# A nanobody against a Macrococcus helix-turn-helix regulator

A glutamate projecting from a helix marked the binding site on the target, a helix-turn-helix transcriptional regulator from Macrococcus. The starting binder, a nanobody, gathered its CDR2 loop around this residue. All structures and changes in binding described here were computed, and none was measured.

Target sequence: MIKTNGSELKILLLKKGMNYTNLSKNVNVGSSYLSLIANNRRSPSKKLALRIAEFLEVPVEKIFEIE

Starting nanobody: EVQLQASGGGLVQAGGSLRLSCAASGRGFDTYGMAWFRQAPGKEREFVTAITAILRKTSYTDSVKGRFTISRDNAKNTVYLEMNSLKPEDTAVYYCATVKYAVLSRLRRPSSLSYWGQGTQVTVSS

Residues are numbered sequentially along each chain, without an antibody numbering scheme. Target Glu54 formed hydrogen bonds with binder Thr52 and the backbone of binder Ala53, Ile54 and Leu55. CDR1 met target Lys47, while CDR3 lay against a patch that included target Leu50, Val58 and Val60. Every mutation was in the binder, and each variant was compared with its parent, the best design at that point.

## CDR2 and its flanking contacts

The first variant changed alanine 53 to serine, at a position that held target Glu54 through its backbone. Predicted binding was greatly diminished, and the parent was kept. No reliable pose emerged, but a hydroxyl here may have crowded the loop or competed for its hydrogen bonds.

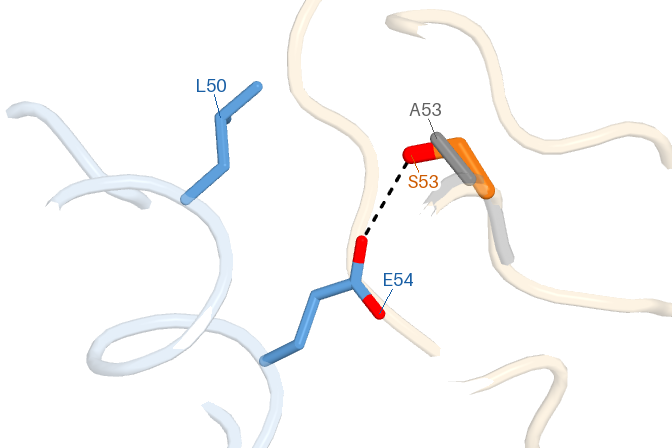
Alanine 53 to serine near target Leu50 and Glu54, with the old side chain gray, the new one orange and target residues blue. In every panel, a dashed line is a polar contact in that particular model; the text counts only contacts that most of the models share.

The next variant changed isoleucine 54 to aspartate, leucine 55 to phenylalanine, lysine 57 to tyrosine and arginine 106 to alanine. The isoleucine and leucine had covered the target helix around Arg51, while the lysine and arginine had paired with target Glu57 and Glu61. The combination merited a look because it severely impaired predicted binding. It could not be placed with confidence, and repulsion between the new aspartate and target Glu54 was only one possible cause.

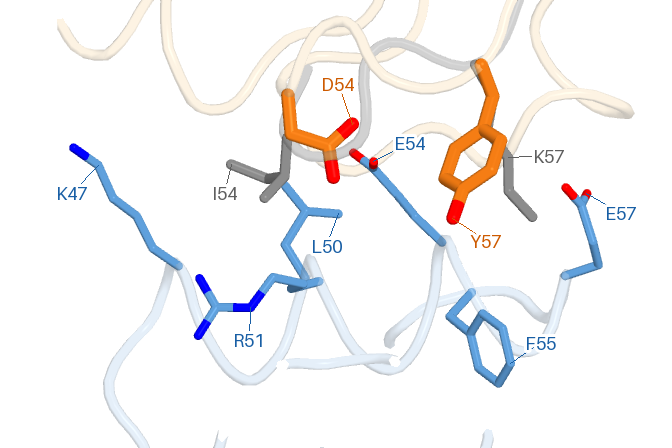
Lysine 57 to tyrosine and isoleucine 54 to aspartate, laid onto the parent's pose beside target Lys47, Leu50, Arg51, Glu54, Phe55 and Glu57.

Another variant combined aspartate 30 to asparagine, threonine 31 to tyrosine, leucine 55 to isoleucine and tyrosine 101 to lysine. On the target, the old residues had respectively paired with Lys47, grazed Lys46 and Leu50, covered Arg51, Glu54 and Phe55, and rested against Lys46, Leu50, Val60 and Ile66. The computed verdict was a large loss. The pose was uncertain, although removing a salt bridge and putting charge on a largely nonpolar patch could both have contributed.

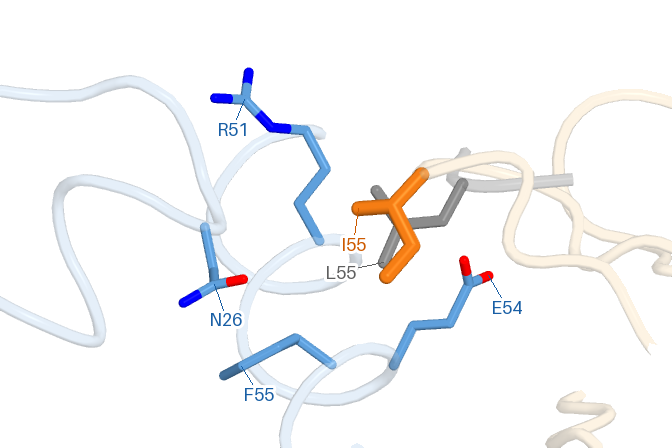
Leucine 55 to isoleucine near target Asn26, Arg51, Glu54 and Phe55.

Mutating isoleucine 54 to tyrosine replaced a side chain nestled among target Lys47, Leu50, Arg51 and Glu54. The verdict on this mutation was sharply reduced predicted binding. No dependable complex resulted, perhaps because the long, rigid ring did not fit between those side chains.

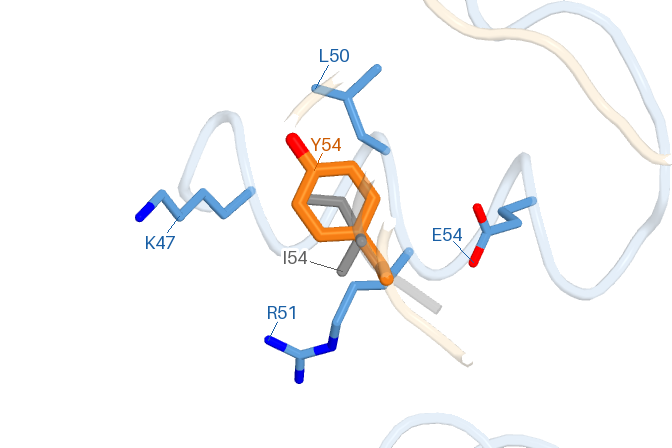
Isoleucine 54 to tyrosine among target Lys47, Leu50, Arg51 and Glu54.

Alanine 53 to methionine was then combined with tyrosine 101 to glutamine, valine 103 to alanine and leucine 104 to isoleucine. Besides the Glu54-binding loop and the tyrosine's patch, this involved the valine's contacts with target Ala53, Glu54 and Val58, and the leucine's faint touch on target Glu57. Modelled binding was much diminished. Lost nonpolar packing was a plausible cause, but there was no trustworthy pose to confirm it.

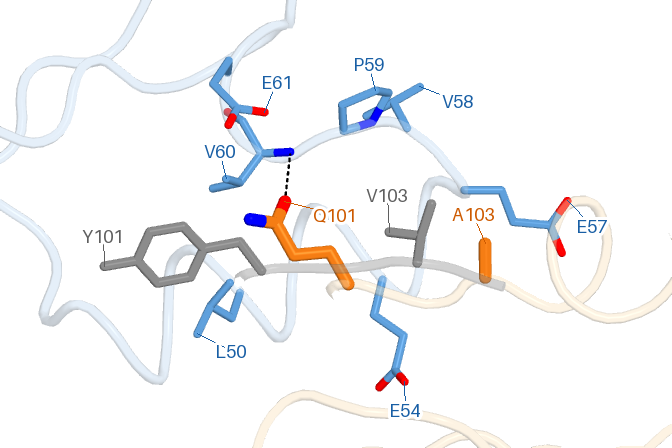
Tyrosine 101 to glutamine and valine 103 to alanine near target Leu50, Glu54, Val58 and Val60.

The following variant changed threonine 52 to tyrosine, alanine 53 to asparagine, leucine 55 to isoleucine and arginine 106 to asparagine. The CDR2 residues had all hydrogen-bonded to target Glu54, and the arginine had paired with target Glu61. This set was notable for badly impairing predicted binding. It had no well-defined pose, and the larger residues at 52 and 53 may have distorted the loop.

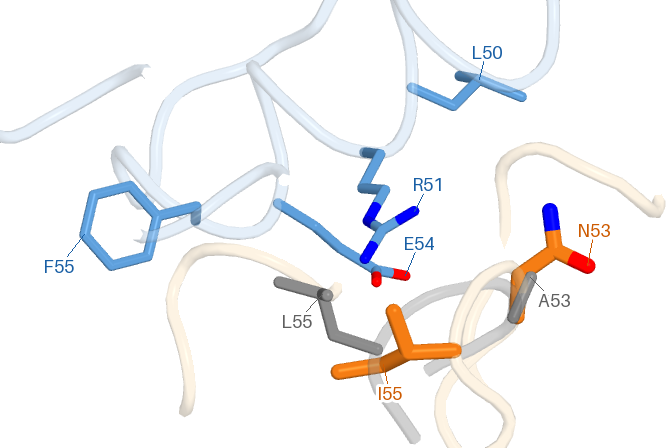
Leucine 55 to isoleucine and alanine 53 to asparagine near target Leu50, Arg51, Glu54 and Phe55.

Threonine 52 to serine, alanine 53 to lysine, isoleucine 54 to leucine and tyrosine 101 to phenylalanine came next. The old CDR2 residues had held target Glu54, and both the isoleucine and the tyrosine had touched target Leu50. The prediction returned a heavy loss. No credible pose was found. Lysine was the least conservative replacement, but its effect could not be separated from the rest.

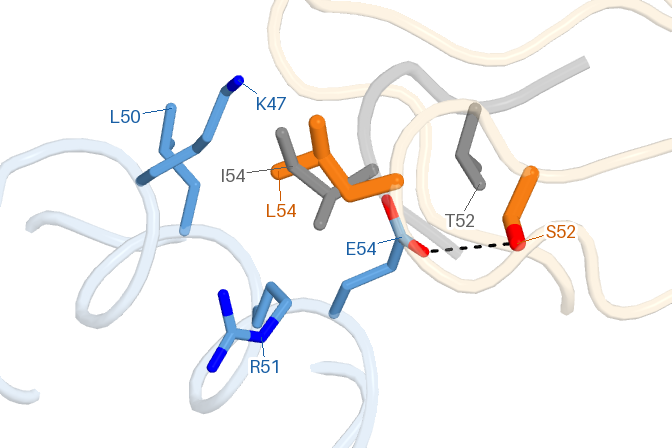
Isoleucine 54 to leucine and threonine 52 to serine near target Lys47, Leu50, Arg51 and Glu54.

Alanine 53 to aspartate, made alone, again altered a residue whose backbone bonded to target Glu54. The verdict was greatly reduced binding in the model, so the starting design remained the parent. The geometry was unresolved. Charge repulsion was possible, but the similar result with neutral serine suggested little tolerance for added size or polarity.

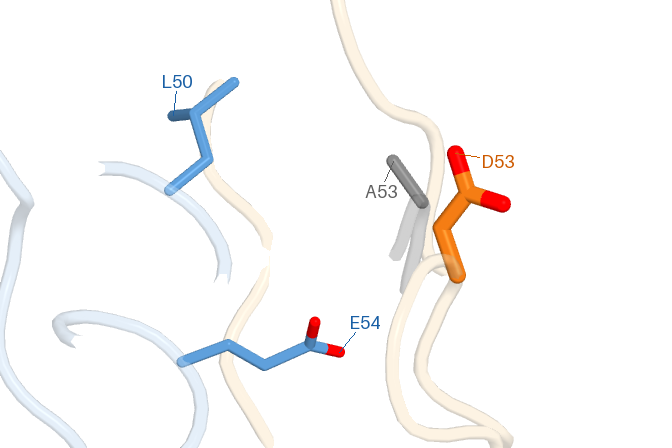
Alanine 53 to aspartate near target Leu50 and Glu54.

## CDR3 and its neighboring loops

Tyrosine 101 to leucine replaced the ring that lay against target Lys46, Leu50, Val60 and Ile66. Predicted binding was enhanced, and this variant became the parent. Leu101 packed against only target Lys46 and Leu50, suggesting that a comfortable aliphatic fit mattered more than reach.

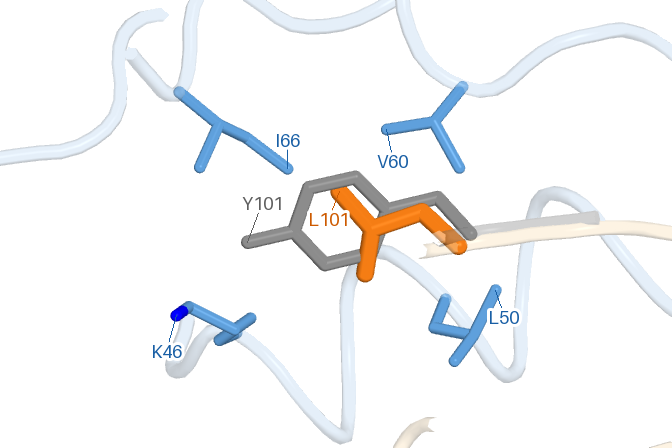
Tyrosine 101 to leucine near target Lys46, Leu50, Val60 and Ile66.

Arginine 106 to tyrosine replaced the salt-bridge partner of target Glu61. The mutation deserved attention because it strongly impaired predicted binding, and it was not kept. No secure pose remained. The ring may have disturbed CDR3, so the result did not establish that the salt bridge itself was needed.

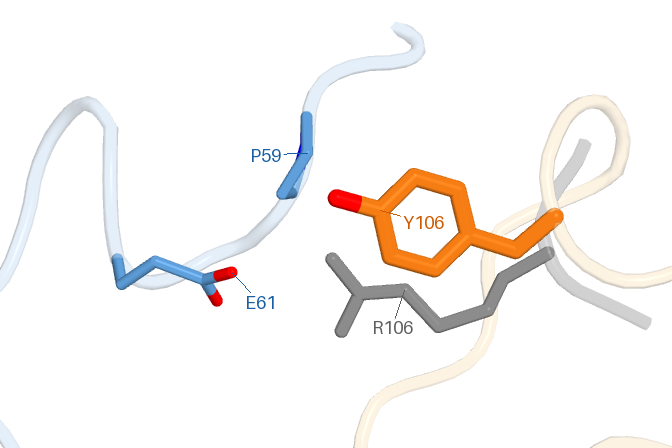
Arginine 106 to tyrosine near target Pro59 and Glu61.

Valine 99 to glutamate altered a CDR3 residue with no persistent target contact. The computed verdict was a gain, and Glu99 joined Leu101 in the parent. The glutamate made no lasting contact either, and the salt bridge from binder Arg106 to target Glu61 disappeared. The contacts did not explain the improvement.

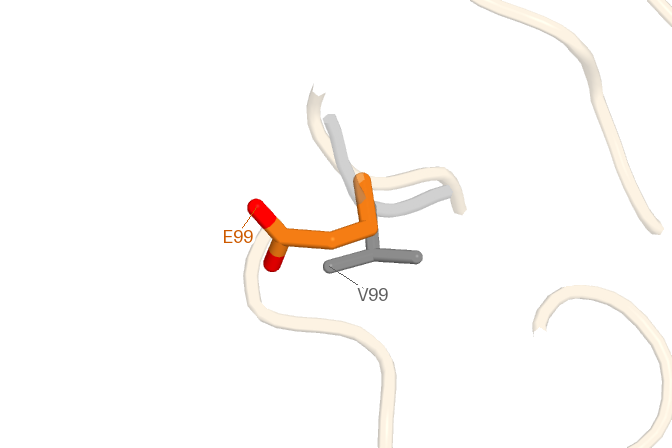
Valine 99 to glutamate, with no target residue close enough to be drawn.

The next variant carried aspartate 30 to serine, threonine 31 to serine, alanine 53 to methionine and leucine 101 to phenylalanine. On the target, these residues had respectively paired with Lys47, brushed Lys47 and Leu50, bonded to Glu54, and covered Lys46 and Leu50. The verdict on the set was far weaker predicted binding, and it was discarded. Its pose was unreliable, as in every variant that replaced binder Ala53, although the other mutations could also have been responsible.

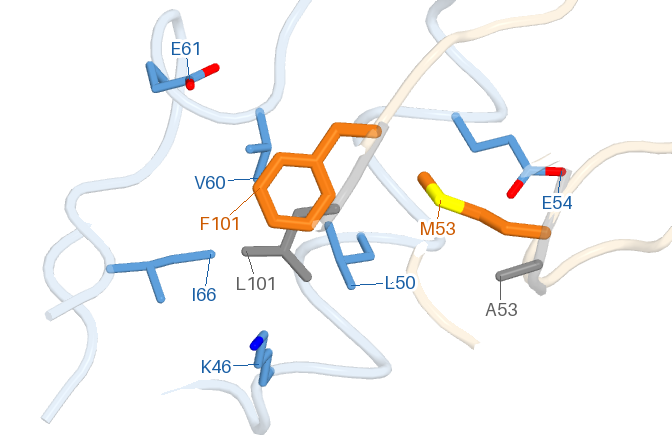
Leucine 101 to phenylalanine and alanine 53 to methionine near target Lys46, Leu50, Glu54, Val60 and Ile66.

Proline 110 to glutamate changed another CDR3 position lacking a stable target contact. Predicted binding was roughly preserved, and the parent stayed. Glu110 also found no partner, which suggested that negative charge far from the target offered little.

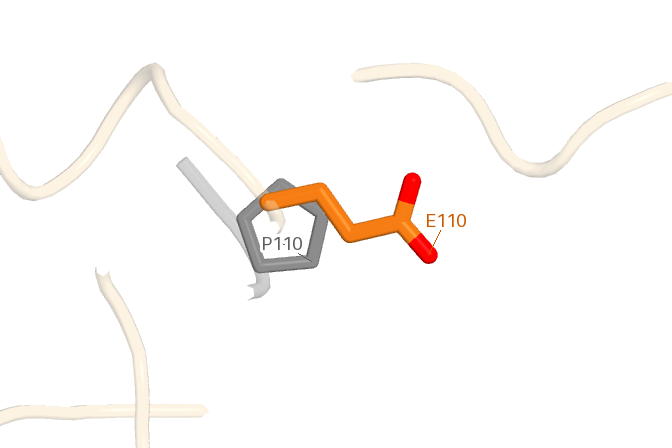
Proline 110 to glutamate, with no target residue near enough to be shown.

## Around target Lys46, Lys47 and Leu50

Threonine 31 to valine was combined with lysine 100 to glutamate, arginine 106 to lysine and serine 111 to glutamate. In the parent, the threonine only skimmed target Lys47 and Leu50, and the others had no sustained contact. The variant was worth a look because it improved predicted binding, and it became the parent.

Val31 now packed against target Lys46, Lys47 and Leu50, while Glu100 lay against target Lys46 and formed a salt bridge with it. Lys106 just reached target Glu61, and Glu111 had no regular partner. A lysine offers both a hydrocarbon stem and a charged tip, so Val31 and Glu100 plausibly suited this surface, though neither was tested alone.

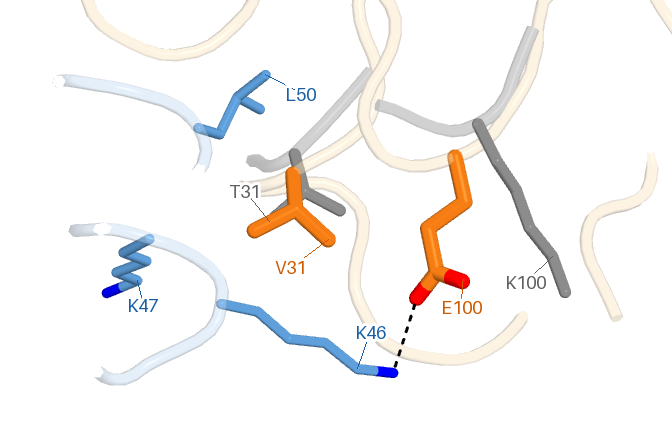
Threonine 31 to valine and lysine 100 to glutamate near target Lys46, Lys47 and Leu50.

Leucine 101 to isoleucine moved the branch point of a side chain that, in this parent, touched target Lys46, Leu50 and Ile66. The calculation showed a large loss, and leucine was retained. Ile101 kept those contacts and added target Val60, but binder Val31 lost its packing against target Lys46 and Leu50, and binder Val103 lost target Val58. Branching next to the backbone may have shifted the loops at the expense of the wider interface.

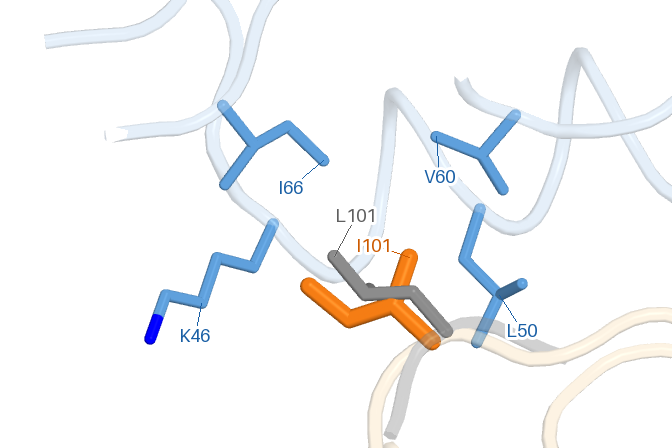
Leucine 101 to isoleucine near target Lys46, Leu50, Val60 and Ile66.

Valine 31 to methionine lengthened the side chain resting on target Lys46, Lys47 and Leu50. The verdict was essentially unchanged predicted binding, so valine stayed. Met31 touched the same residues, and binder Lys57 gained packing against target Glu54 and a hydrogen bond to the backbone of target Phe55. Binder Asp30 and Leu101 lost packing against target Lys47 and Ile66, respectively, and these shifts may have cancelled out.

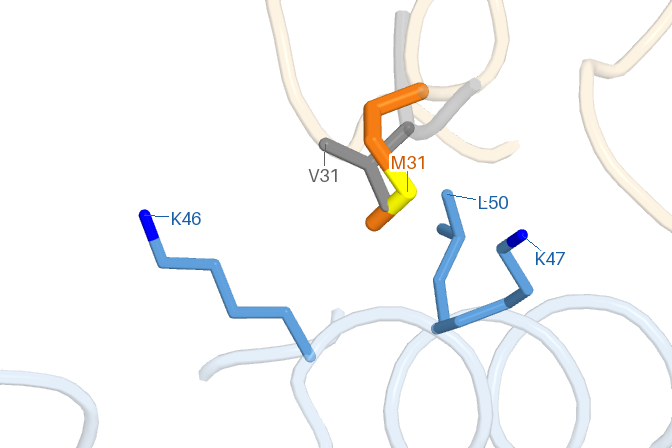
Valine 31 to methionine near target Lys46, Lys47 and Leu50.

## The interface as a whole

The best design carried Val31, Glu99, Glu100, Leu101, Lys106 and Glu111, and was predicted to bind far better than the starting nanobody.

Final nanobody: EVQLQASGGGLVQAGGSLRLSCAASGRGFDVYGMAWFRQAPGKEREFVTAITAILRKTSYTDSVKGRFTISRDNAKNTVYLEMNSLKPEDTAVYYCATEELAVLSKLRRPESLSYWGQGTQVTVSS

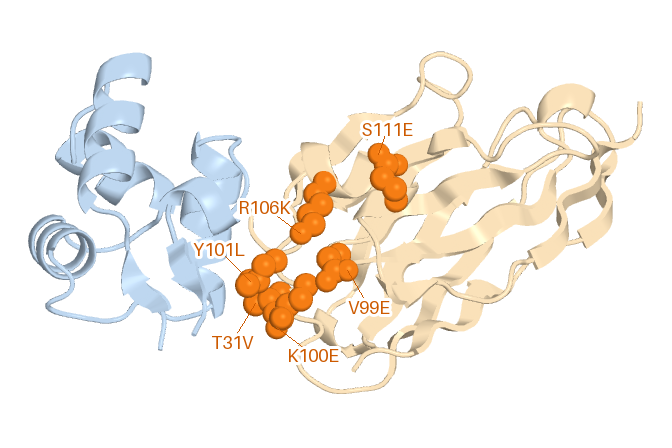
The final complex, with the target pale blue, the binder pale orange and side chains that differ from the start as orange spheres.

The predictions favored an intact CDR2 around target Glu54: a hydrogen-bonding Thr52, a small Ala53, and aliphatic Ile54 and Leu55 against the helix. They also favored nonpolar side chains at binder positions 31 and 101 over target Leu50, with Val103 against target Val58. Complementary charges bordered this core, as binder Asp30, Glu100 and Lys57 paired with target Lys47, Lys46 and Glu57. Binder Glu99 helped for reasons that remained unclear, and a salt bridge to target Glu61 appeared dispensable.

The clearest binder substitutions to avoid, each predicted to be damaging on its own, were serine or aspartate at 53, tyrosine at 54 or 106, and isoleucine in place of leucine at 101.